Side-chain substitutions in a nanobody against a bacterial response regulator

The target, a two-component system response regulator from the Bacteroidota/Chlorobiota group, possibly just one domain of it: MPFRKKKVLIIEDEDSVRLVNARAVSFAGFEAITAQSAEEGLALALREPVRLILLDIMMPGKSGFEMLRELHASPATRDIPVVVLSALSSASDQETARLNGASAFLVKPVGVKELQAVLKKHLGASMESDASG

The starting nanobody: QVQLVESGGGLVQAGGSLRLSCAASGATSPLSAMTWFRQAPGKEREFVAAVFLEGGSTTYLPSVKGRFTISRDNAKNTVYLQMSSLKPEDTAVYYCGGLAGKRANYPSSRFYWGQGTQVTVSS

The predicted pose of the binder on its target:
Amino acid sequence: MPFRKKKVLIIEDEDSVRLVNARAVSFAGFEAITAQSAEEGLALALREPVRLILLDIMMPGKSGFEMLRELHASPATRDIPVVVLSALSSASDQETARLNGASAFLVKPVGVKELQAVLKKHLGASMESDASG
Amino acid sequence: QVQLVESGGGLVQAGGSLRLSCAASGATSPLSAMTWFRQAPGKEREFVAAVFLEGGSTTYLPSVKGRFTISRDNAKNTVYLQMSSLKPEDTAVYYCGGLAGKRANYPSSRFYWGQGTQVTVSS
């Protein structure tokens, strides 16, 4: 049976931040795939066996928590753990993320070791068997 | 082995309408999601629309919302894309896609592609 890296989907609309997040996921041993929006993320989750979503939000507002709600509502992504990355750190923001389906909330800046720990907690080993023919 | 066959493509004037169909065969149960993607020359394949077995919910590429409608007939395991108010930028090969099983059940789930049907919108 061939093996593949577990796929982590990064949703982030800023190019430079998306690249940094993708590199951090890769250093943790996982495969990074990227989207600029929830709709692109949903399409990737249909096409690829995505195991975790990193949702990078600038502000806990309409666009940020709205994306989280969309991911939680959709059959394509509802069962995939979502880790929110945000500069905001209030207990209210963290509770709002949890109520809208987040599995974890990380306050930026997020170090590579902290990201690795969260990924390993939710995914275990970085490799999985590929049973496709 | 699931096979997806698209039909209904063709040449149409801007502002016109076209209905695409895609029939799935070889599935032992209804597909959990049926989708449309498109690929214009020189571009990557992009998502257009999906319809899910659960709840019949739909998702659309923002640029096609209000102009395109995806629907499915579960008894025929067939998905449709009704395209209205067509624009030259909608010109592409349209690909049907389908998810057998749920992604939570990977590696037993599989995503299948059709062969594509050409849609050309002239001005």
């Amino acid at each position: 049976m061939p093996f593949r890296k577990k796929k982590v989907l990064i949703i982030e609309d800023e190019d430079s931040v998306r690249l940094v997040n993708a590199r951090a996921v890769s250093f943790a041993g996982f495969e990074a795939i990227t989207a600029q929006s929830a709709e692109e993320g949903l399409a990737l989750a249909l096409r690829e066996p995505v195991r975790l979503i990193l949702l990078d939000i600038m502000m806990p507002g309409k666009s940020g928590f709205e994306m989280l709600r969309e991911l939680h509502a959709s059959p394509a992504t509802r069962d995939i753990p979502v880790v929110v990355l945000s500069a905001l750190s209030s207990a209210s923001d963290q509770e709002t993320a949890r109520l809208n389906g987040a599995s974890a909330f990380l306050v930026k800046p997020v170090g590579v070791k902290e990201l690795q720990a969260v990924l390993k907690k939710h995914l275990g080993a970085s490799m999985e068997s590929d049973a496709s023919g | 082995q699931v096979q997806l066959v698209e039909s209904g493509g063709g040449l149409v004037q801007a502002g016109g309408s076209l209905r695409l169909s895609c029939a799935a065969s070889g599935a032992t149960s209804p597909l959990s999601a049926m989708t449309w993607f498109r690929q214009a020359p020189g571009k990557e394949r992009e998502f257009v629309a999906a319809v899910f077995l659960e709840g019949g919910s739909t998702t659309y590429l923002p640029s096609v919302k209000g102009r395109f409608t995806i629907s499915r007939d579960n008894a025929k395991n067939t998905v449709y894309l009704q395209m209205s108010s067509l624009k030259p930028e909608d010109t592409a090969v349209y690909y049907c896609g389908g998810l057998a099983g749920k992604r939570a059940n990977y590696p037993s789930s599989r995503f299948y592609w059709g062969q594509g049907t050409q849609v050309t919108v002239s001005s």

Residues are numbered sequentially along each chain, not by an antibody scheme. Nothing here is measured; all structures and binding effects are computational predictions.

The site covers a helical stretch of the target from Glu39 to Arg47, the loop from Glu48 to Arg51, and another loop from Ser74 to Ile80. At the start, the binder's framework residues Phe37, Phe47, Pro62 and Trp113 rest against the helix. In CDR2, Phe52 meets the target's Leu46, Pro75 and Ala76, while Glu54 forms a salt bridge with its Arg78. CDR3 contributes Arg103, Tyr106, Pro107 and Phe111. Every substitution below is in the binder.

1. Would you expect Tyr106→Thr/Phe111→Asp to destabilise the complex? Yes, the prediction is a large destabilisation. Tyr106 hydrogen-bonds to the target's Arg4 and lies against its Pro49, Arg51 and Glu128, while Phe111 covers its Leu46 and Arg47. The variant finds no reliable placement. Removing both rings and bringing a charge toward the leucine probably costs too much packing.

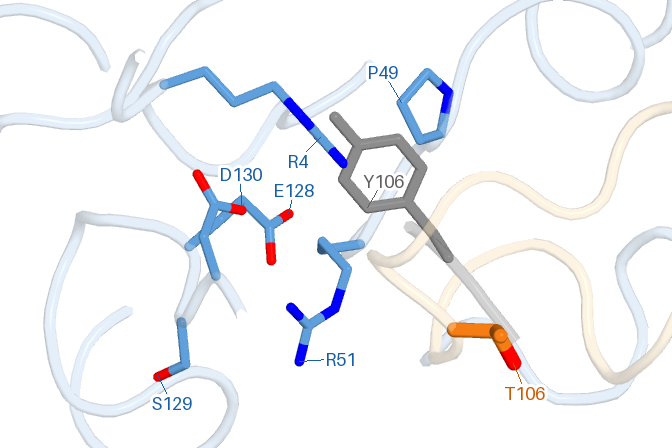
Tyr106→Thr near the target's Arg4, Pro49, Arg51 and Glu128, with the old side chain gray, the new one orange and target residues blue. Only one of the repeated predictions is pictured each time, with dashes for its possible hydrogen bonds; some don't hold up in repeat predictions, and the text doesn't count them.

2. Hypothetically, would Arg103→Asp/Arg110→Leu make binding worse or better? Far worse, as modelled. Arg103 hydrogen-bonds to the backbone of the target's Leu46 and Arg47 and rests on its Glu48 and Pro49; Arg110 only grazes the target's Gly133. No convincing complex emerges, perhaps because aspartate brings negative charge close to backbone carbonyls and Glu48.

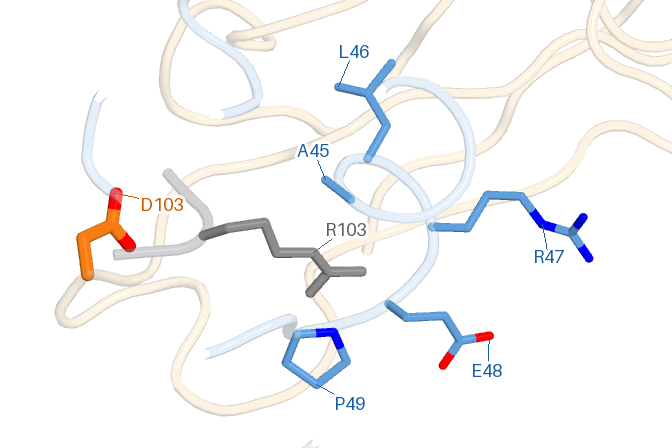
Arg103→Asp, laid onto the earlier pose, beside target residues Ala45 to Pro49.

3. Does Phe52→His/Tyr106→Ser make a better or a worse binder? A much worse one is predicted. Phe52 sits on the target's nonpolar Leu46, Pro75 and Ala76, which should suit the more polar histidine less well, and serine cannot span Tyr106's contacts. The binding position becomes uncertain, and either substitution could be responsible.

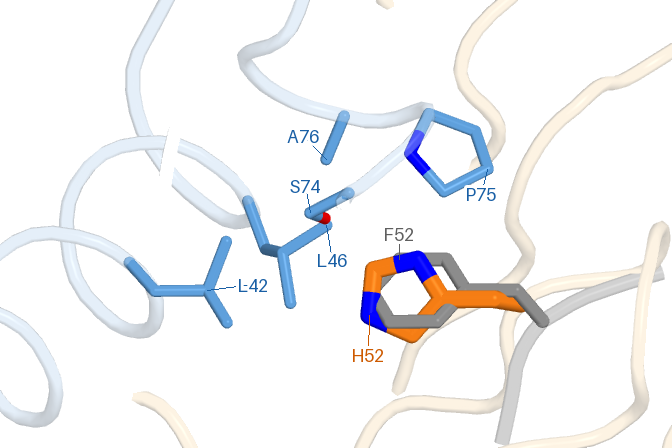
Phe52→His among the target's Leu42, Leu46, Ser74, Pro75 and Ala76.

4. Would Arg103→Lys/Ser108→Asp outcompete the starting design for the target? Yes, the prediction is that it would. Lysine trades arginine's backbone hydrogen bonds and packing for a salt bridge with the target's Asp79. Position 108 has no lasting contact before or after, and the binder's Pro107 leaves the target's Ala131. The new charge pair may help, though an indirect effect of Asp108 is possible. Both substitutions are carried forward.

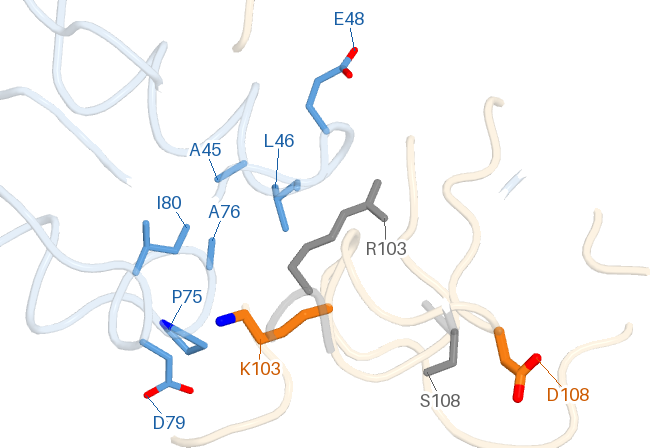
Arg103→Lys/Ser108→Asp, with target residues including Leu46, Glu48 and Asp79.

5. Does Ser57→Val/Tyr106→Asn bind more tightly or more loosely than the best design so far? Neither; it is expected to bind about as well. Valine packs against the target's Pro75, which serine only brushed, and the binder's Pro107 regains the target's Ala131. Tyr106 already lacks a stable contact in this background, as does its replacement, which may explain why the ring is dispensable here. The variant is not kept.

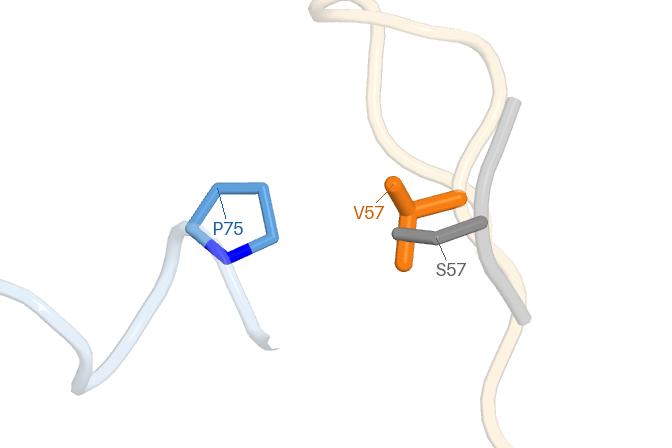
Ser57→Val beside the target's Pro75.

6. Should we expect Ala50→Val/Ala104→Thr to destabilise the complex? Yes, it is likely destabilised. The binder's new Val50 reaches the target's Leu46, but position 104 moves from the target's Leu46 and Arg47 to its Asp79. The binder shifts and, despite new hydrogen bonds elsewhere, loses the salt bridges from its Glu54 and Lys103. The branched threonine may fit poorly where alanine sat.

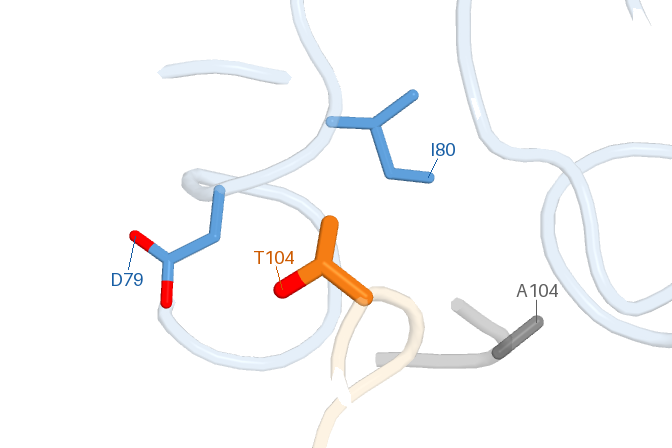
Ala104→Thr near the target's Asp79 and Ile80, with the old binder laid onto the new pose.

7. Would Ser57→Asp/Phe111→Tyr make this nanobody worse at binding, or better? Much worse, by prediction, with no dependable pose. Tyrosine adds a hydroxyl to the ring covering the target's Leu46 and Arg47, and aspartate puts a charge where serine skimmed the target's Pro75. Either polar group could be costly to bury.

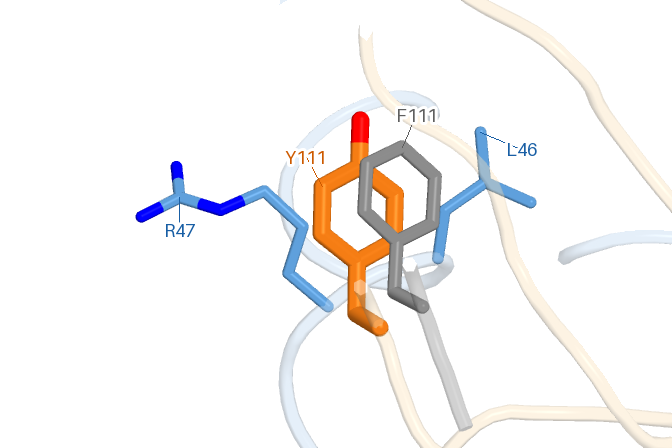
Phe111→Tyr beside the target's Leu46 and Arg47.

8. How would you assess Glu54→Asp/Phe111→Ala, as a better binder or a worse one? It is modelled as far worse. Glu54 lies on the target's Pro75 and pairs with its Arg78, a reach the shorter aspartate may lack. Alanine leaves little to cover the target's Leu46 and Arg47. The variant has no settled position, so the two effects cannot be separated.

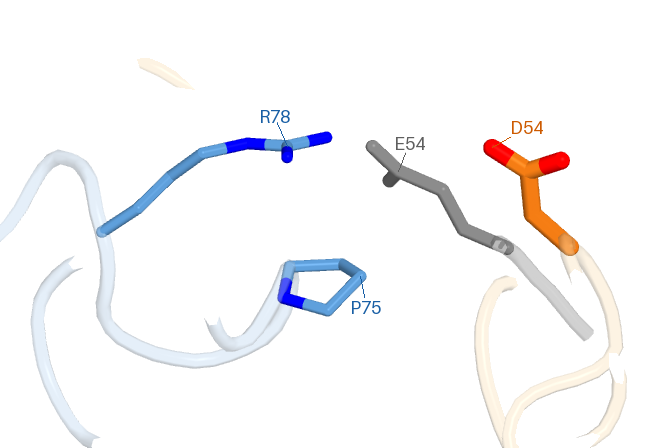
Glu54→Asp near the target's Pro75 and Arg78.

9. Could Ala33→Tyr/Phe111→Gln outcompete the best design so far? No, it is predicted to lose. Gln111 only skims the target's Leu46 and Arg47, which phenylalanine covered. The binder shifts, and its Tyr33, Thr35, Phe37 and Phe47 gather on Leu46, while its Ala104 leaves that leucine and its Asn105 leaves the target's Pro49. The added packing apparently fails to repay those losses.

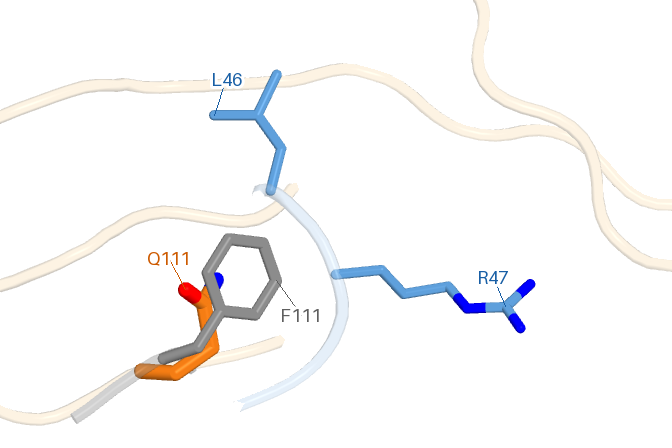
Phe111→Gln at the target's Leu46 and Arg47, with the old binder laid onto the new pose.

10. Will Ala50→Val/Lys103→Asn bind more tightly or more loosely than the best design so far? More tightly, the prediction says. The binder's Val50 packs on the target's Leu46, where alanine made no steady contact. Asn103 gives up the salt bridge to the target's Asp79 and holds nothing in its place. The binder's Asn105 gains a hydrogen bond to the target's Arg51, while Ala104 leaves Leu46.

Better nonpolar packing and a resettled CDR3 plausibly outweigh the lost charge pair. Valine also appears in the weaker variant 6, however, so it cannot take the credit alone. Both substitutions are carried forward, alongside Asp108.

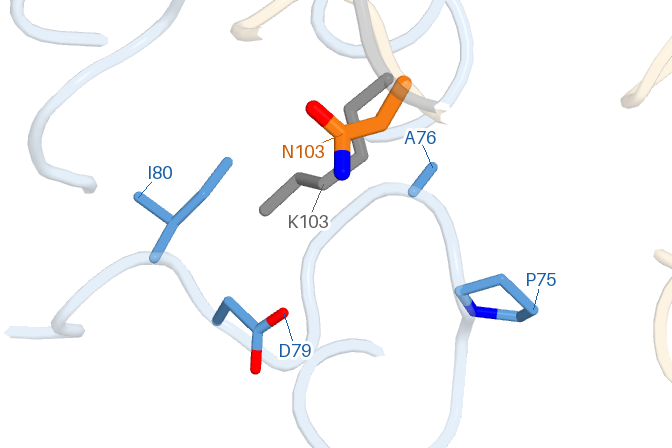
Lys103→Asn near the target's Pro75, Ala76, Asp79 and Ile80.

11. Would you expect Ala104→Tyr/Phe111→Asp to destabilise the complex? Yes, severely, according to the prediction, and no credible pose remains. Ala104 now sits against the target's Arg47 and Glu48, probably with little room for a ring. Asp111 could in principle pair with that arginine, but it offers no nonpolar cover for the target's Leu46.

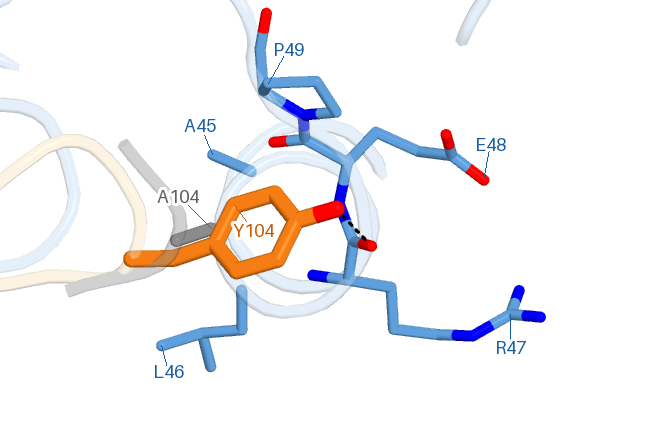
Ala104→Tyr beside target residues Ala45 to Pro49.

12. Suppose we make Thr59→Lys/Leu99→Ile: is binding worse or better? Far worse, as computed. Thr59 rests on the target's Leu42, and Leu99 lightly touches its Leu46. A long, charged lysine may suit the first spot poorly, and isoleucine's branch near the backbone might disturb CDR3. With no trustworthy pose, both explanations stay tentative.

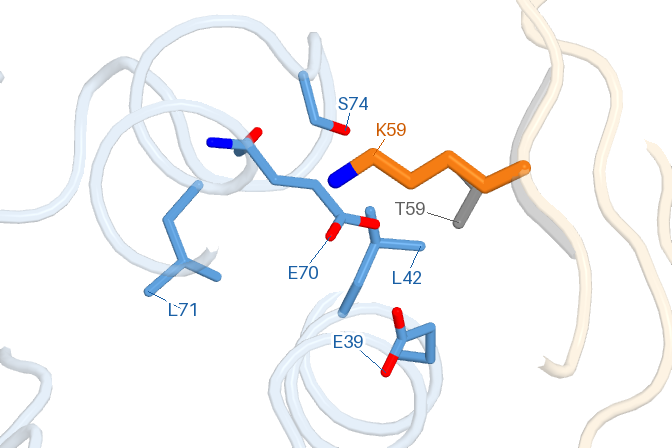
Thr59→Lys, laid onto the earlier pose, near the target's Glu39, Leu42 and Glu70.

13. Does Asn105→Arg/Phe111→Met give a better or a worse binder? A considerably worse one is predicted. Asn105 packs on the target's Pro49 and Arg51 and hydrogen-bonds to Arg51 and the backbone of the target's Val50. Arginine keeps the backbone bond and extends to the target's Asp79 and Ile80, but now sets a positive charge near Arg51. Met111 holds the target's Leu46 but not its Arg47. Repulsion and reduced cover probably outweigh the extra reach.

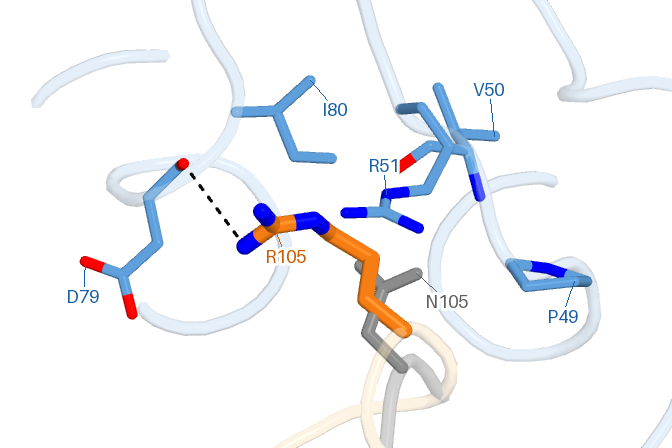
Asn105→Arg among the target's Pro49, Val50, Arg51, Asp79 and Ile80.

14. Would Leu99→Val/Asn105→Pro outcompete the best design so far? No, it is expected to lose by a wide margin. Proline cannot donate hydrogen bonds and only grazes the target's Pro49, so asparagine's hold on that loop is gone. Val99 packs on the target's Leu46 and Ala76, but in a shifted pose that takes the binder's Phe52 off the target's Pro75 and Ala76. Losing both grips may explain the drop.

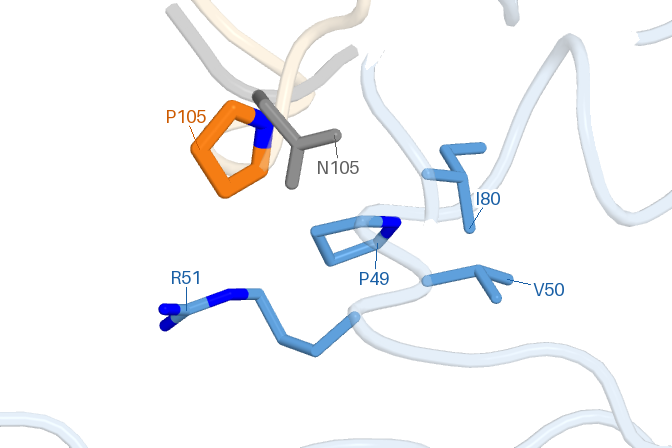
Asn105→Pro near the target's Pro49, Val50, Arg51 and Ile80.

15. Does Leu99→Tyr/Phe111→Trp bind more tightly or more loosely than the best design so far? Much more loosely, as modelled, with no well-defined placement. Both original residues touch the target's Leu46, Leu99 only lightly, and both replacements are larger. Crowding is a reasonable guess, even though position 111 stays aromatic.

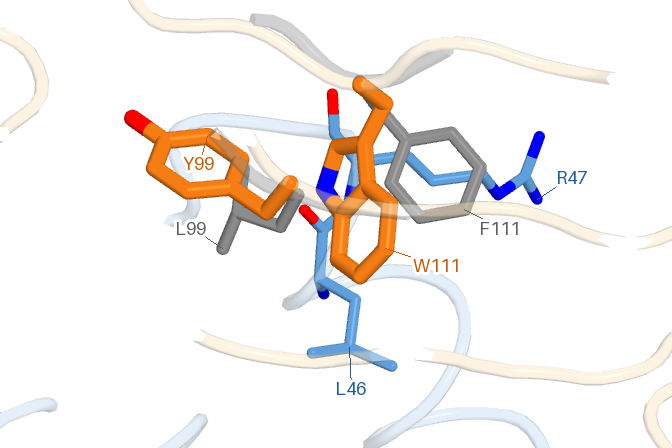
Phe111→Trp/Leu99→Tyr, laid onto the earlier pose, at the target's Leu46 and Arg47.

16. Do you expect Phe52→Leu/Asn105→Gln to destabilise the complex? Yes, the predicted loss is large, and the pose becomes unreliable. Each substitution preserves chemistry but changes shape. Leucine lacks the flat face that spans the target's Leu46, Pro75 and Ala76, and glutamine's extra carbon may misplace the amide that bonds to the target's Val50 and Arg51.

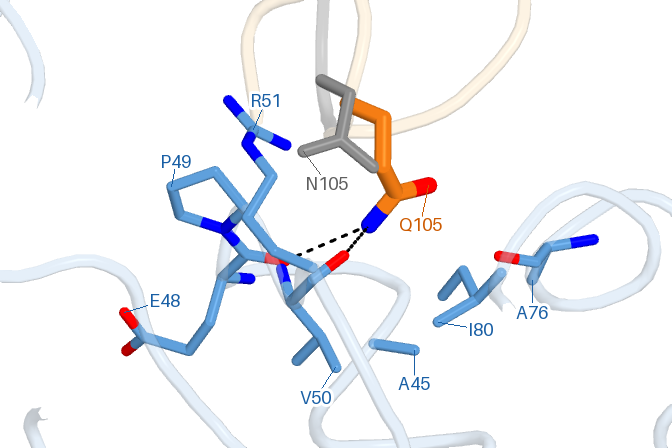
Asn105→Gln with target residues including Pro49, Val50 and Arg51.

17. Hypothetically, would Phe52→Asp/Asn105→Asp worsen binding or improve it? It is predicted to worsen it greatly, leaving no convincing complex. Asp52 would put a charge on the nonpolar patch that phenylalanine covers. Asp105 might attract the target's Arg51, but its side chain cannot donate a hydrogen bond as asparagine's can.

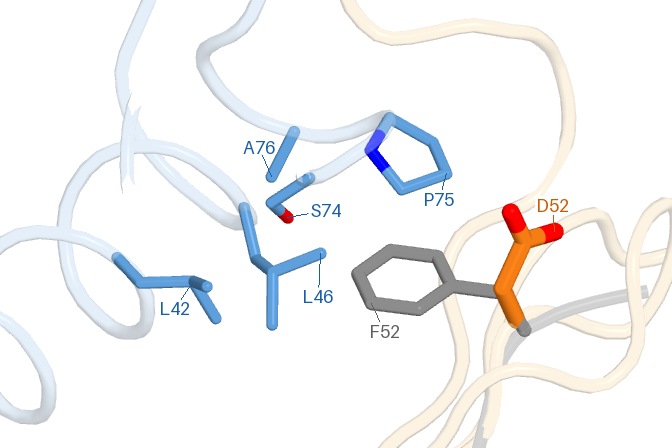
Phe52→Asp, laid onto the earlier pose, near the target's Leu46, Pro75 and Ala76.

18. What about Leu99→Ile/Asn105→Asp, a better binder or a worse one? A far worse one, by prediction, again without a secure pose. Phe52 is intact this time, which strengthens the suspicion that the target's Val50 and Arg51 need an amide opposite them. Yet Ile99 also appears in variant 12, so altered packing beside the target's Leu46 may share the blame.

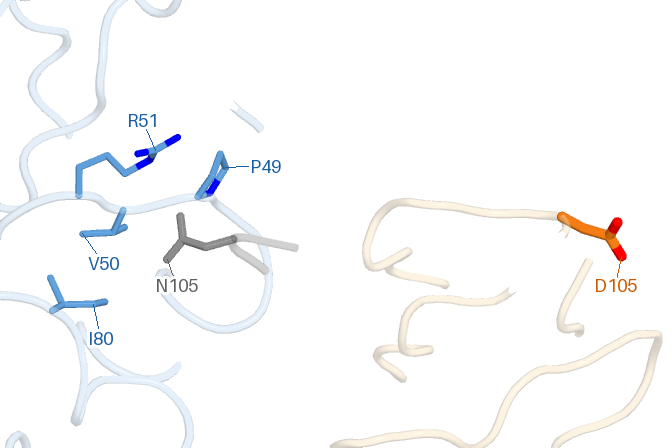
Asn105→Asp, laid onto the earlier pose, near the target's Pro49, Val50, Arg51 and Ile80.

The best design overall is variant 10, which differs from the start by Ala50→Val/Arg103→Asn/Ser108→Asp. It is predicted to bind far better than the starting nanobody, with a confidently modelled interface.

Its sequence: QVQLVESGGGLVQAGGSLRLSCAASGATSPLSAMTWFRQAPGKEREFVAVVFLEGGSTTYLPSVKGRFTISRDNAKNTVYLQMSSLKPEDTAVYYCGGLAGKNANYPDSRFYWGQGTQVTVSS

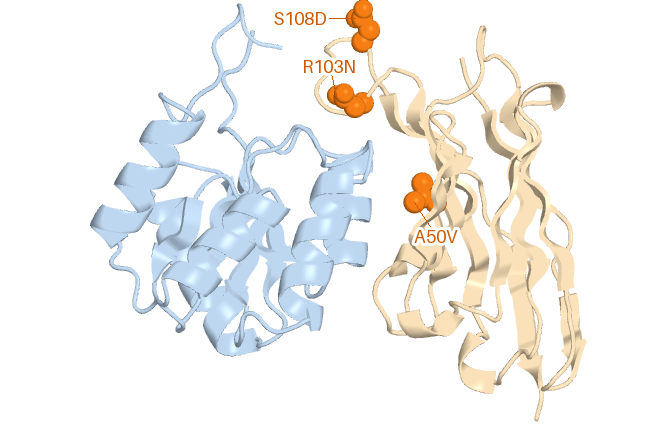
The whole final complex, with the target pale blue, the binder pale orange and the side chains that differ from the start as orange spheres.

What does this target want from a binder? The predictions favor well-fitted nonpolar cover around its Leu46, supplied by the binder's Val50, Phe52 and Phe111. Phe52 extends that cover to the target's Pro75 and Ala76, and Phe111 to its Arg47. Along the helix, the binder's Phe37 and Phe47 meet Ala43, Thr59 meets Leu42, Phe47 and Pro62 meet Glu39, and Trp113 meets Arg47.

At the edges, they favor polar side chains of the right length: the binder's Glu54 for the target's Arg78, and its Asn105 for the target's Val50 backbone and Arg51. A small alanine suits binder position 104, while position 103 needs no salt bridge and Asp108 makes no steady contact.

The predictions discourage charge on the nonpolar patch, positive charge beside the target's Arg51, extra bulk at binder position 104, and contacts gained by displacing the pose. Every variant that replaces the binder's Phe52, Leu99, Asn105 or Phe111 fares worse, even with a similar side chain. Because substitutions always come in pairs, these preferences remain inferences from recurring patterns.